The target is a DUF306 domain-containing protein.

Target sequence: MKQILFFCLAVLGAVSCKSAKENLPLTGVNWVAESLNGKELKMKNSNQQVSITFEKAGKKVAGQAGCNRFFGTYATEEDKLTFSQMGATKMACPNMDIEVTFFKMLDETNRFVIKNDKLSLKNDGNVIAVFKAEKIEKKK

Starting antibody Fv, with heavy (H:) and light (L:) chains each numbered sequentially: VH: QITLKESGPTLVKPTQTLTLTCTVSGFSLTDYNVNWIRQPPGKALEWLGVITYNGKKNYNAAFMSRLTITKDNSKNQVVLTMNNMDPVDTATYYCARLEDTDNGYGLDYWGQGTLVTVSS VL: DIQMTQSPSSLSASVGDRVTITCKASQDIFEVLAWYQQKPGKAPKLLIYDASNRATGVPDRFSGSGYGTDFTFTISSLQPEDIATYFCQQSFDDPYTFGQGTKLEIK

The two are predicted to dock like this:
């Protein structure tokens, strides 16, 4: 998977660097939650992140809902986004409230918007979750 | 170097309680989950349970009435206790670490195992 | 409980052969499936996690694929040291169950 970066184009001499502000694609990006339901998330360690990745092939979605992993299917049309056939691993976790909140928000999601490196999940006009793109330095 | 090692009795009598200790090295029990798995001679592996990095426990329902898993993070020890042993519980018992980095759920390091024989 | 059914139960092949083992879950486990190698008298060794990802240090001849309920494990060119029993395992829902195993022998 290629990492998508916003870069200033370096130009030799005195010419200023121009910032190209392109919206990232929905797919192929690891989206890490900054807020759920208006509440800012404190990222204590990586094992408790809330994250989501959208795969183009098969319309699969996967990520972390805290300490458990989740999987499912998504559908998009323009700015519409819905999730279906969701499932999660059943490991005992220290705090299940984040996972419950996250799945409720996925169920309520019907739209999205991407601005630069931020993904907002929405219920109609209401933003219910905000994610920031994580740089993916892919190596296999 | 990551290691796990099971220690405890190798022979128990029916109805007795088995206590096995898994001593770990090279990683912190506050960062990884430790599973107990057993393998009866010539048979498939059976998952017994897990204790998570934060002390939560999940047990296989088939064993949960007589199974307890505990740990002491500072001693690098995870302890399996299984009550009311029966000859059918004769098996090699393993502890194994769950890889939780990079979102994998594979058991990436296993102890060598200890054969526990249950006979009168 | 999620039942994991492996096929075949035993397999005999020659060095250099392509070997394929399948594992079927009784319900959707998405990609949460691992493959292990177990040599006689030894603990299992993780080969593949999340259906298709090779664990560290595992030779390229080992691979896995699948999603949902049907999974395949392949050895592209069998080597003498690959004599072992191979197990799949799901970690999607407790109890985390193993397949019955496939015993692999060299002809």
């Amino acid at each position: 998977m290629k990492q998508i970066l916003f870069f200033c184009l370096a130009v030799l001499g005195a010419v200023s660097c121009k910032s190209a502000k392109e919206n990232l694609p929905l797919t192929g990006v690891n989206w890490v939650a900054e807020s759920l339901n208006g509440k800012e998330l404190k990222m204590k360690n990586s094992n408790q992140q809330v994250s989501i990745t959208f795969e183009k092939a098969g319309k699969k979605v996967a990520g972390q809902a805290g300490c458990n992993r989740f999987f499912g299917t998504y559908a998009t049309e323009e700015d519409k986004l819905t999730f279906s056939q969701m499932g999660a691993t059943k490991m005992a976790c220290p705090n299940m409230d984040i996972e419950v909140t996250f799945f409720k928000m996925l169920d309520e999601t019907n739209r999205f918007v991407i601005k630069n490196d931020k993904l907002s999940l929405k219920n109609d006009g209401n933003v219910i979750a905000v994610f920031k793109a994580e740089k993916i330095e892919k190596k296999k | 170097q990551i290691t796990l090692k099971e220690s405890g009795p190798t022979l128990v009598k029916p109805t007795q309680t088995l206590t096995l200790t898994c001593t770990v090295s090279g990683f912190s029990l506050t960062d990884y989950n430790v599973n107990w798995i057993r393998q009866p001679p010539g048979k498939a592996l059976e998952w017994l349970g897990v204790i998570t990095y934060n002390g939560k426990k999940n047990y296989n329902a088939a064993f949960m009435s007589r199974l307890t898993i505990t740990k002491d993070n500072s001693k690098n020890q995870v302890v399996l206790t299984m009550n009311n042993m029966d000859p059918v519980d004769t098996a090699t018992y393993y502890c194994a670490r769950l890889e939780d980095t990079d979102n994998g759920y594979g058991l990436d390091y296993w102890g060598q195992g200890t054969l526990v024989t249950v006979s009168s | 409980d999620i039942q994991m059914t492996q096929s075949p139960s035993s397999l005999s092949a020659s060095v250099g052969d392509r070997v394929t083992i399948t594992c079927k879950a009784s319900q959707d486990i998405f990609e949460v499936l691992a493959w292990y190698q177990q040599k006689p008298g030894k603990a299992p060794k993780l080969l593949i996690y999340d259906a298709s990802n090779r664990a560290t240090g595992v030779p390229d001849r080992f691979s896995g694929s699948g999603y949902g309920t049907d999974f395949t494990f392949t050895i592209s060119s069998l080597q003498p040291e690959d004599i072992a029993t191979y197990f799949c395992q799901q970690s999607f829902d407790d109890p985390y169950t193993f397949g019955q195993g496939t015993k692999l022998e060299i002809k």

All structures and binding effects described here come from computed models, and none has been measured.

If the binder takes on H:N54→E, H:K56→V, H:L98→F and L:D94→E, its engagement with the target is predicted to be enhanced. H:V56 extends its packing from A92 to C93 and P94 (target residues carry no prefix), H:E54 stays against P94, and H:F98 settles onto M91. L:E94, one methylene longer than aspartate, reaches M91 and hydrogen-bonds to the A92 backbone. Fuller coverage of this loop plausibly outweighs hydrogen bonds lost at C67 and R69, although no single change can be credited. All four are carried forward.

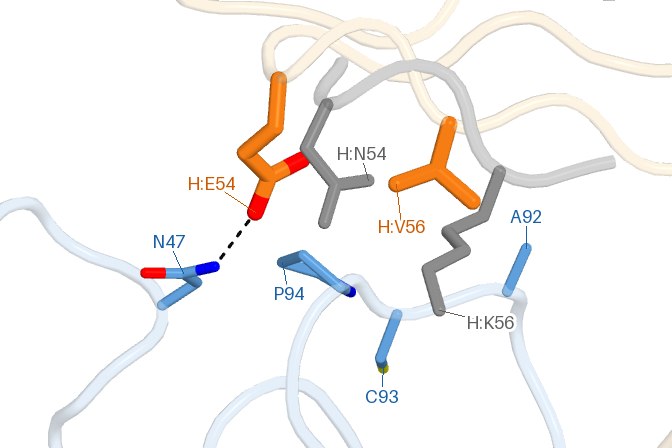
H:K56→V and H:N54→E near A92, C93 and P94, with old side chains gray, new ones orange and target residues blue. In every panel, a dashed line is a polar contact in that particular model; some don't hold up in repeat predictions, and the text doesn't count them.

Predicted binding after H:N103→D and L:E31→N is essentially unchanged, and neither is kept. H:D103 leaves K139, while L:N31 only grazes R69 and F71. Losing the R69 salt bridge may be offset by relief of repulsion from E55.

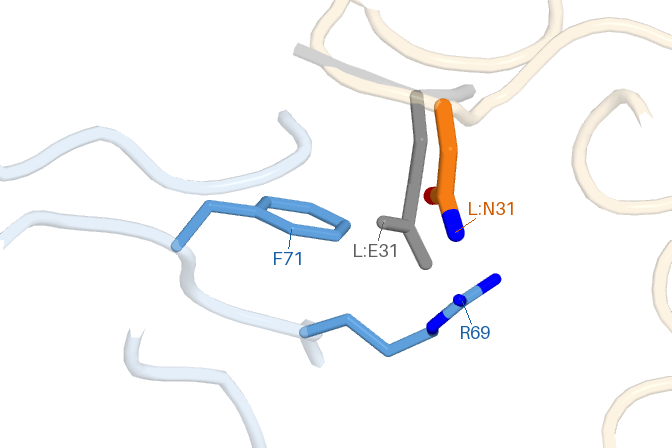
L:E31→N beside R69 and F71.

What L:F30→R produces is much weaker predicted binding. The phenylalanine lies against F71 and G87, a nonpolar patch that probably accommodates a charged side chain poorly. The variant cannot be placed reliably, so its contacts are unknown.

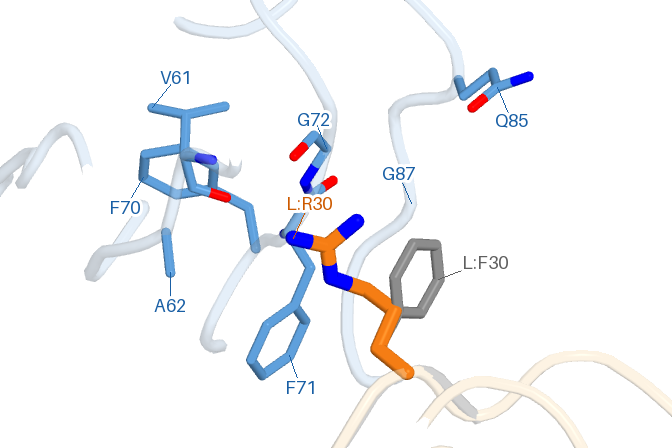
L:F30→R, laid onto the earlier design's pose, near F71, Q85 and G87.

With H:Y105→R, L:F30→L, L:E31→D and L:D93→Q, engagement is expected to be severely impaired. The original residues meet R69, F71, G87, T89 and K90, and again no dependable pose emerges. Removing two aromatic rings from the interface is a plausible cause, but the four effects cannot be separated.

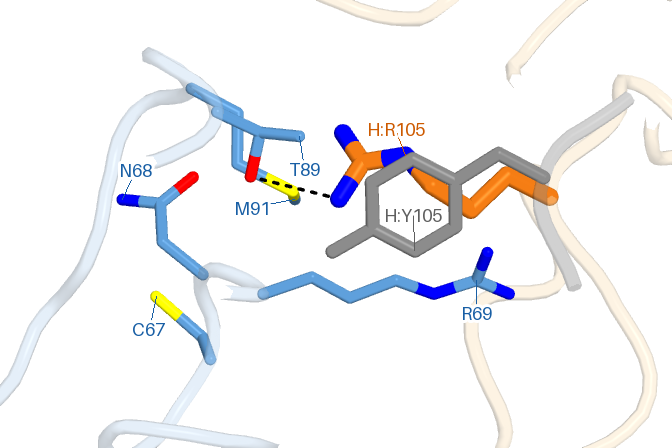
H:Y105→R near R69, T89 and M91.

Modelled binding after L:F92→V is reduced. Valine retains the main-chain hydrogen bond with K90 but gives up the packing on A88 and T89, suggesting that this CDR-L3 position needs the reach and broad face of the ring.

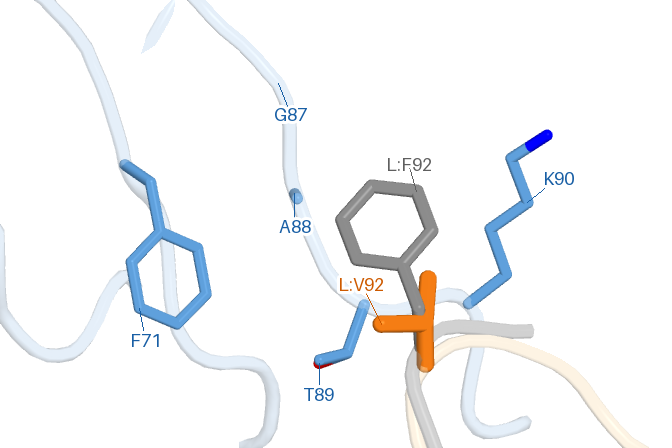
L:F92→V beside A88, T89 and K90.

H:N103→P yields largely unaltered binding in the prediction and is not retained. Proline rests on K139 as asparagine does. Elsewhere, H:F98 loses its packing on M91, H:Y105 its packing on T89, and L:E31 its salt bridge with R69; the contacts do not explain why this costs so little.

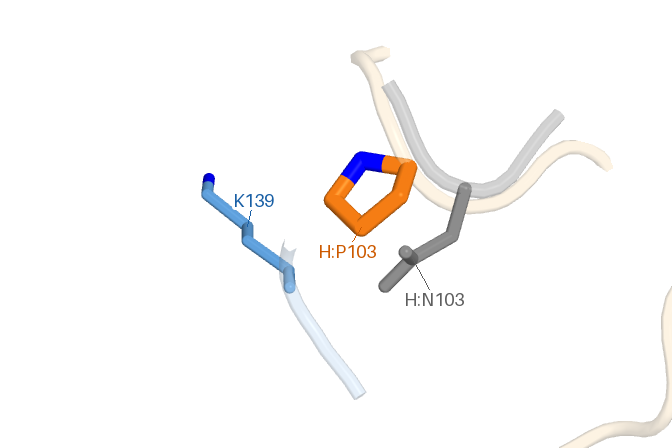
H:N103→P beside K139.

If the binder adopts H:E54→N and L:F92→L, its predicted engagement is impaired. H:N54 and H:V56 disengage from P94, H:F98 no longer packs against M91, and L:L92 merely brushes A88 to K90. This agrees with a preference for phenylalanine at L:92, although the heavy-chain reversion may also contribute.

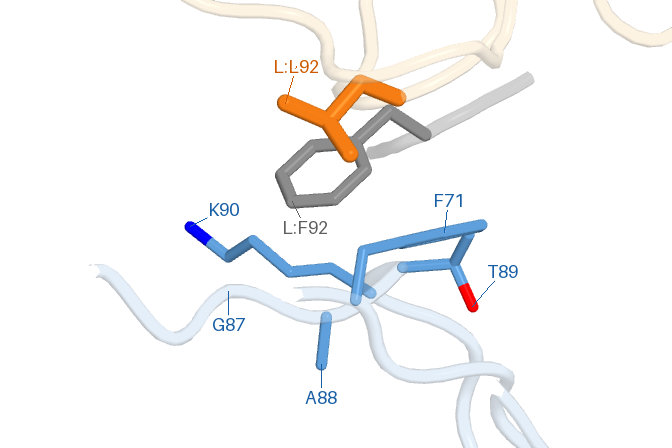
L:F92→L beside A88, T89 and K90.

Computed binding after H:D100→N is improved, making this the best design so far. The residue remains at the margin of the interface, lightly touching M91 and now C67, while H:Y53 gains a hydrogen bond to Q48 and H:Y105 loses its packing on T89. A neutral amide may be easier to desolvate than a carboxylate beside these uncharged residues.

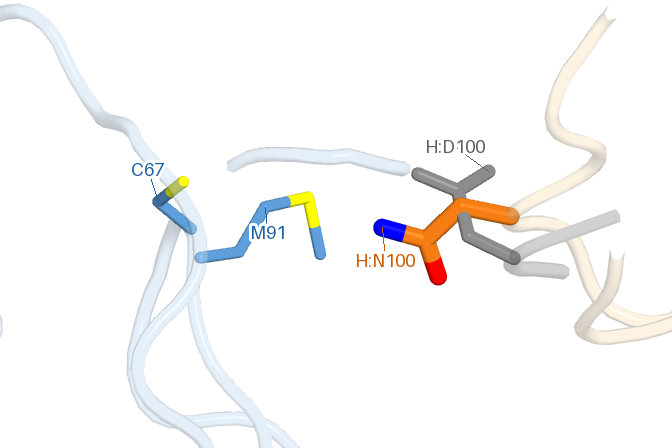
H:D100→N near C67 and M91.

What H:Y53→E, L:F30→N, L:E31→M and L:D93→N together produce is weaker modelled binding. H:E53 preserves the hydrogen bond to Q48, and L:N93 adds one to the K90 backbone. However, L:N30 keeps F71 without G87, L:M31 cannot form a salt bridge with R69, and L:Y67 leaves K60. The losses around CDR-L1 probably outweigh the gains.

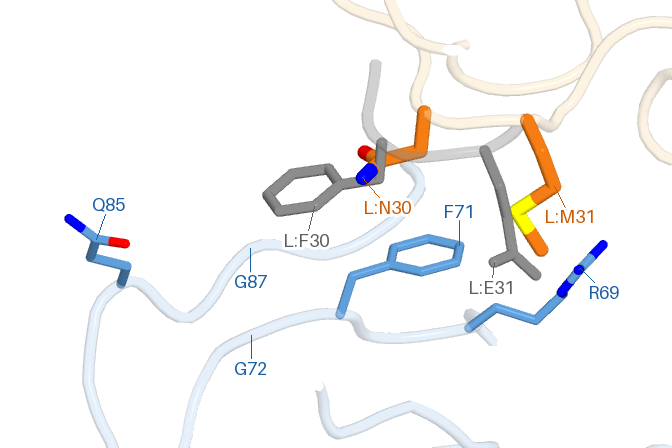
L:F30→N and L:E31→M near R69, F71 and G87.

With H:Y53→K and L:D93→E, engagement is predicted to be enhanced. H:K53 trades the Q48 hydrogen bond for packing against N47. L:E93 still lies along K90 and now forms a salt bridge with it, presumably because the longer side chain brings its carboxylate within reach. L:E94 also gains a main-chain hydrogen bond with K90, and H:Y105 recovers T89. Both changes enter the best design so far, their separate contributions unresolved.

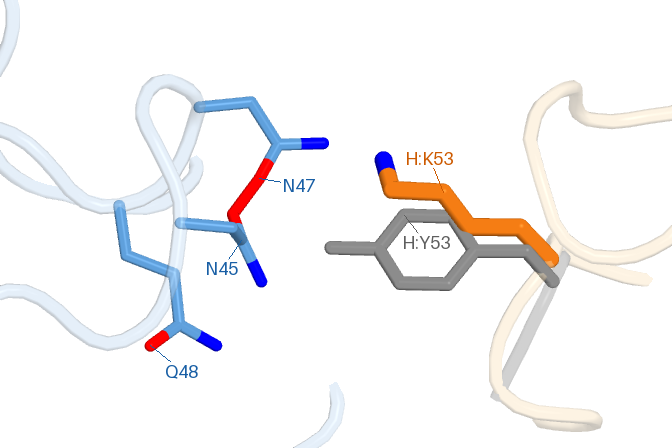
H:Y53→K near N45, N47 and Q48.

Predicted binding after H:F98→N, L:E93→R, L:E94→K and L:Y96→R is reduced. L:R93 hydrogen-bonds to the A88 backbone but places positive charge beside K90, while L:K94 gives up glutamate's hold on K90 to A92. L:F92 also loses its hydrogen bond with K90. Since H:98 and L:96 make little contact before or after, the charge reversals are the likelier cause.

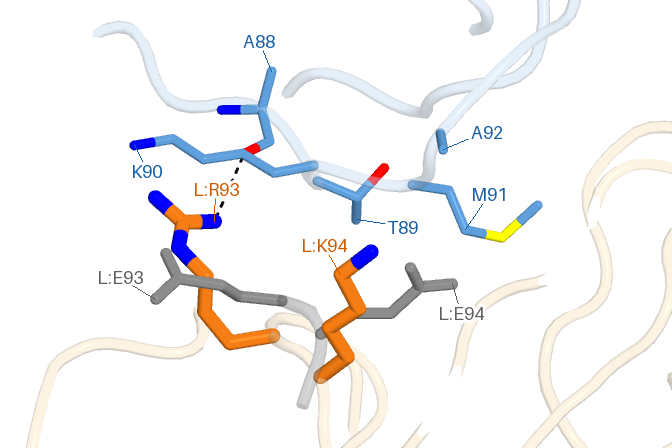
L:E94→K and L:E93→R along the target loop from A88 to A92.

The combination of H:K53→Y, H:E54→N, L:E31→F and L:E94→D gives far weaker computed binding. The pose shifts, with H:Y53 facing Q48 and H:N54 still on P94. L:F31 keeps F71 but forfeits the R69 salt bridge, and L:D94 keeps M91 but loses the hydrogen bonds to K90 and A92. Because earlier designs tolerate losing that bridge, shortening L:94 is a reasonable, though unisolated, suspect.

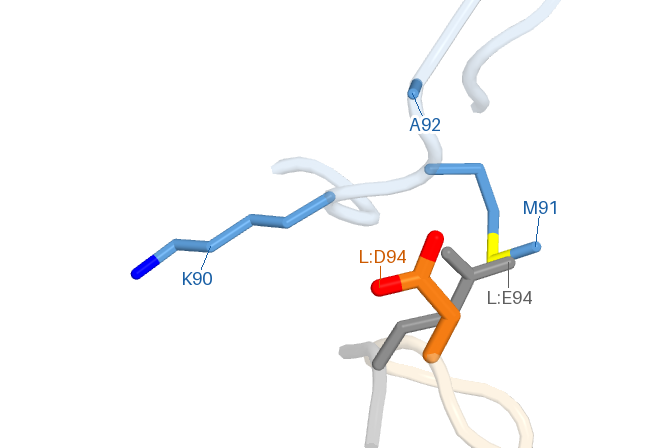
L:E94→D beside K90, M91 and A92.

If the binder takes on H:K53→H, H:E54→L, H:V56→P and L:F92→N, its engagement is expected to be greatly impaired. All three new heavy-chain residues touch P94, and H:H53 hydrogen-bonds to Q48, but the packing on N47 and C93 disappears. L:N92, like valine before it, keeps only the main-chain bond with K90, so the missing ring probably explains part of the decline.

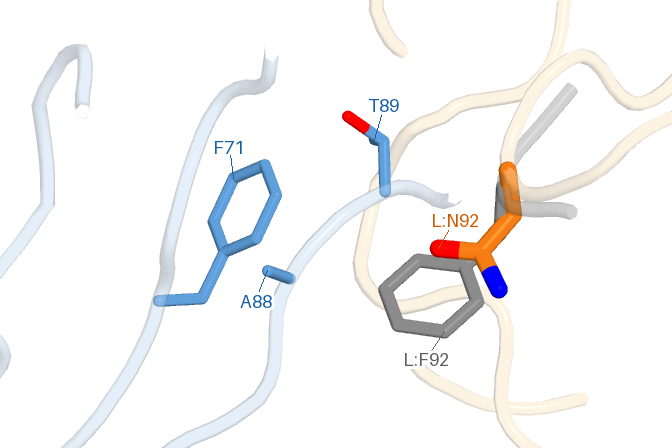
L:F92→N near F71, A88 and T89.

Modelled binding after H:N58→D and H:N103→D is about the same, and the pair is not carried forward. H:58 only skims A92 in either form, and H:103 has no stable partner. H:Y105 loses packing on T89 and M91, perhaps balanced by L:F92 reaching F71.

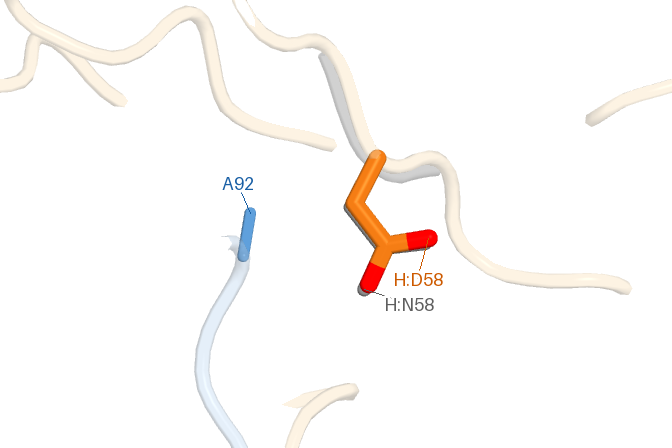
H:N58→D near A92.

What H:V56→Y produces is weaker predicted binding. Valine fits against both C93 and P94, whereas tyrosine retains only P94. This part of the loop appears to suit a compact, branched side chain better than a large ring.

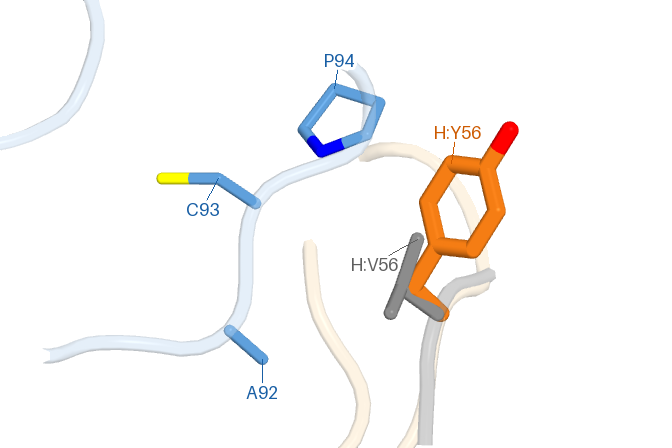
H:V56→Y beside A92, C93 and P94.

With H:N103→D alone, engagement is predicted to be preserved, and the change is not kept. Neither residue makes a lasting target contact, consistent with the earlier tolerance of aspartate and proline here.

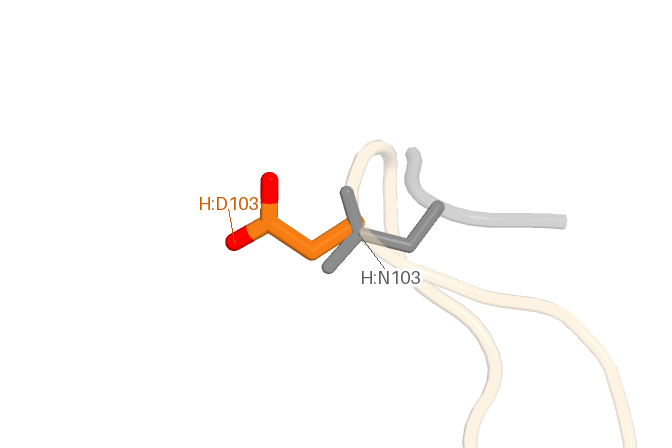
H:N103→D, with no target residue close enough to be drawn.

The best design overall carries H:Y53→K, H:N54→E, H:K56→V, H:L98→F, H:D100→N, L:D93→E and L:D94→E. Its interface is modelled with confidence, and its predicted binding is far better than that of the starting antibody.

Final sequence: VH: QITLKESGPTLVKPTQTLTLTCTVSGFSLTDYNVNWIRQPPGKALEWLGVITKEGVKNYNAAFMSRLTITKDNSKNQVVLTMNNMDPVDTATYYCARFENTDNGYGLDYWGQGTLVTVSS VL: DIQMTQSPSSLSASVGDRVTITCKASQDIFEVLAWYQQKPGKAPKLLIYDASNRATGVPDRFSGSGYGTDFTFTISSLQPEDIATYFCQQSFEEPYTFGQGTKLEIK

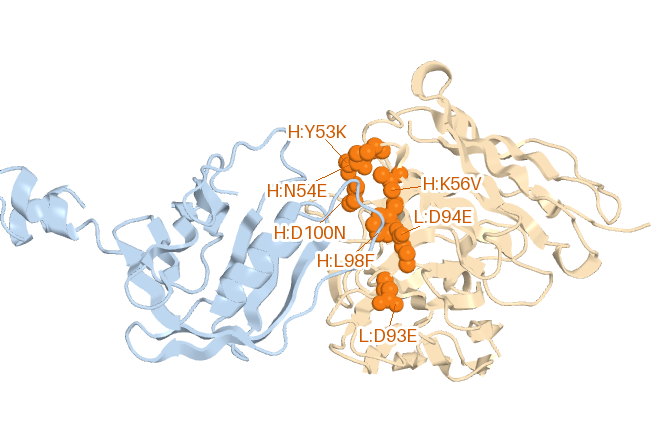
The final complex, with the target pale blue, the binder pale orange and side chains that differ from the start as orange spheres.

The predictions favor a binder that follows the target loop from G87 to P94 while covering the strand residues R69 and F71. The clearest preferences, each supported by a single change, are phenylalanine at L:30 against F71 and G87, phenylalanine at L:92 against A88 and T89, compact valine at H:56 against C93 and P94, and neutral asparagine over aspartate at H:100. Combined changes also support glutamates at L:93 and L:94, the first pairing with K90 and the second reaching the A92 backbone.

H:Y105 spans R69, T89 and M91, H:K53 and H:E54 meet N47 and P94, and L:E31 and L:D50 pair with R69, although none is tested alone and the L:E31 bridge appears dispensable. H:103 accepts the substitutions tried without benefit. The predictions disfavor removing the light-chain phenylalanines, placing a bulky ring at H:56, and bringing positive charge against K90 or the F71 patch.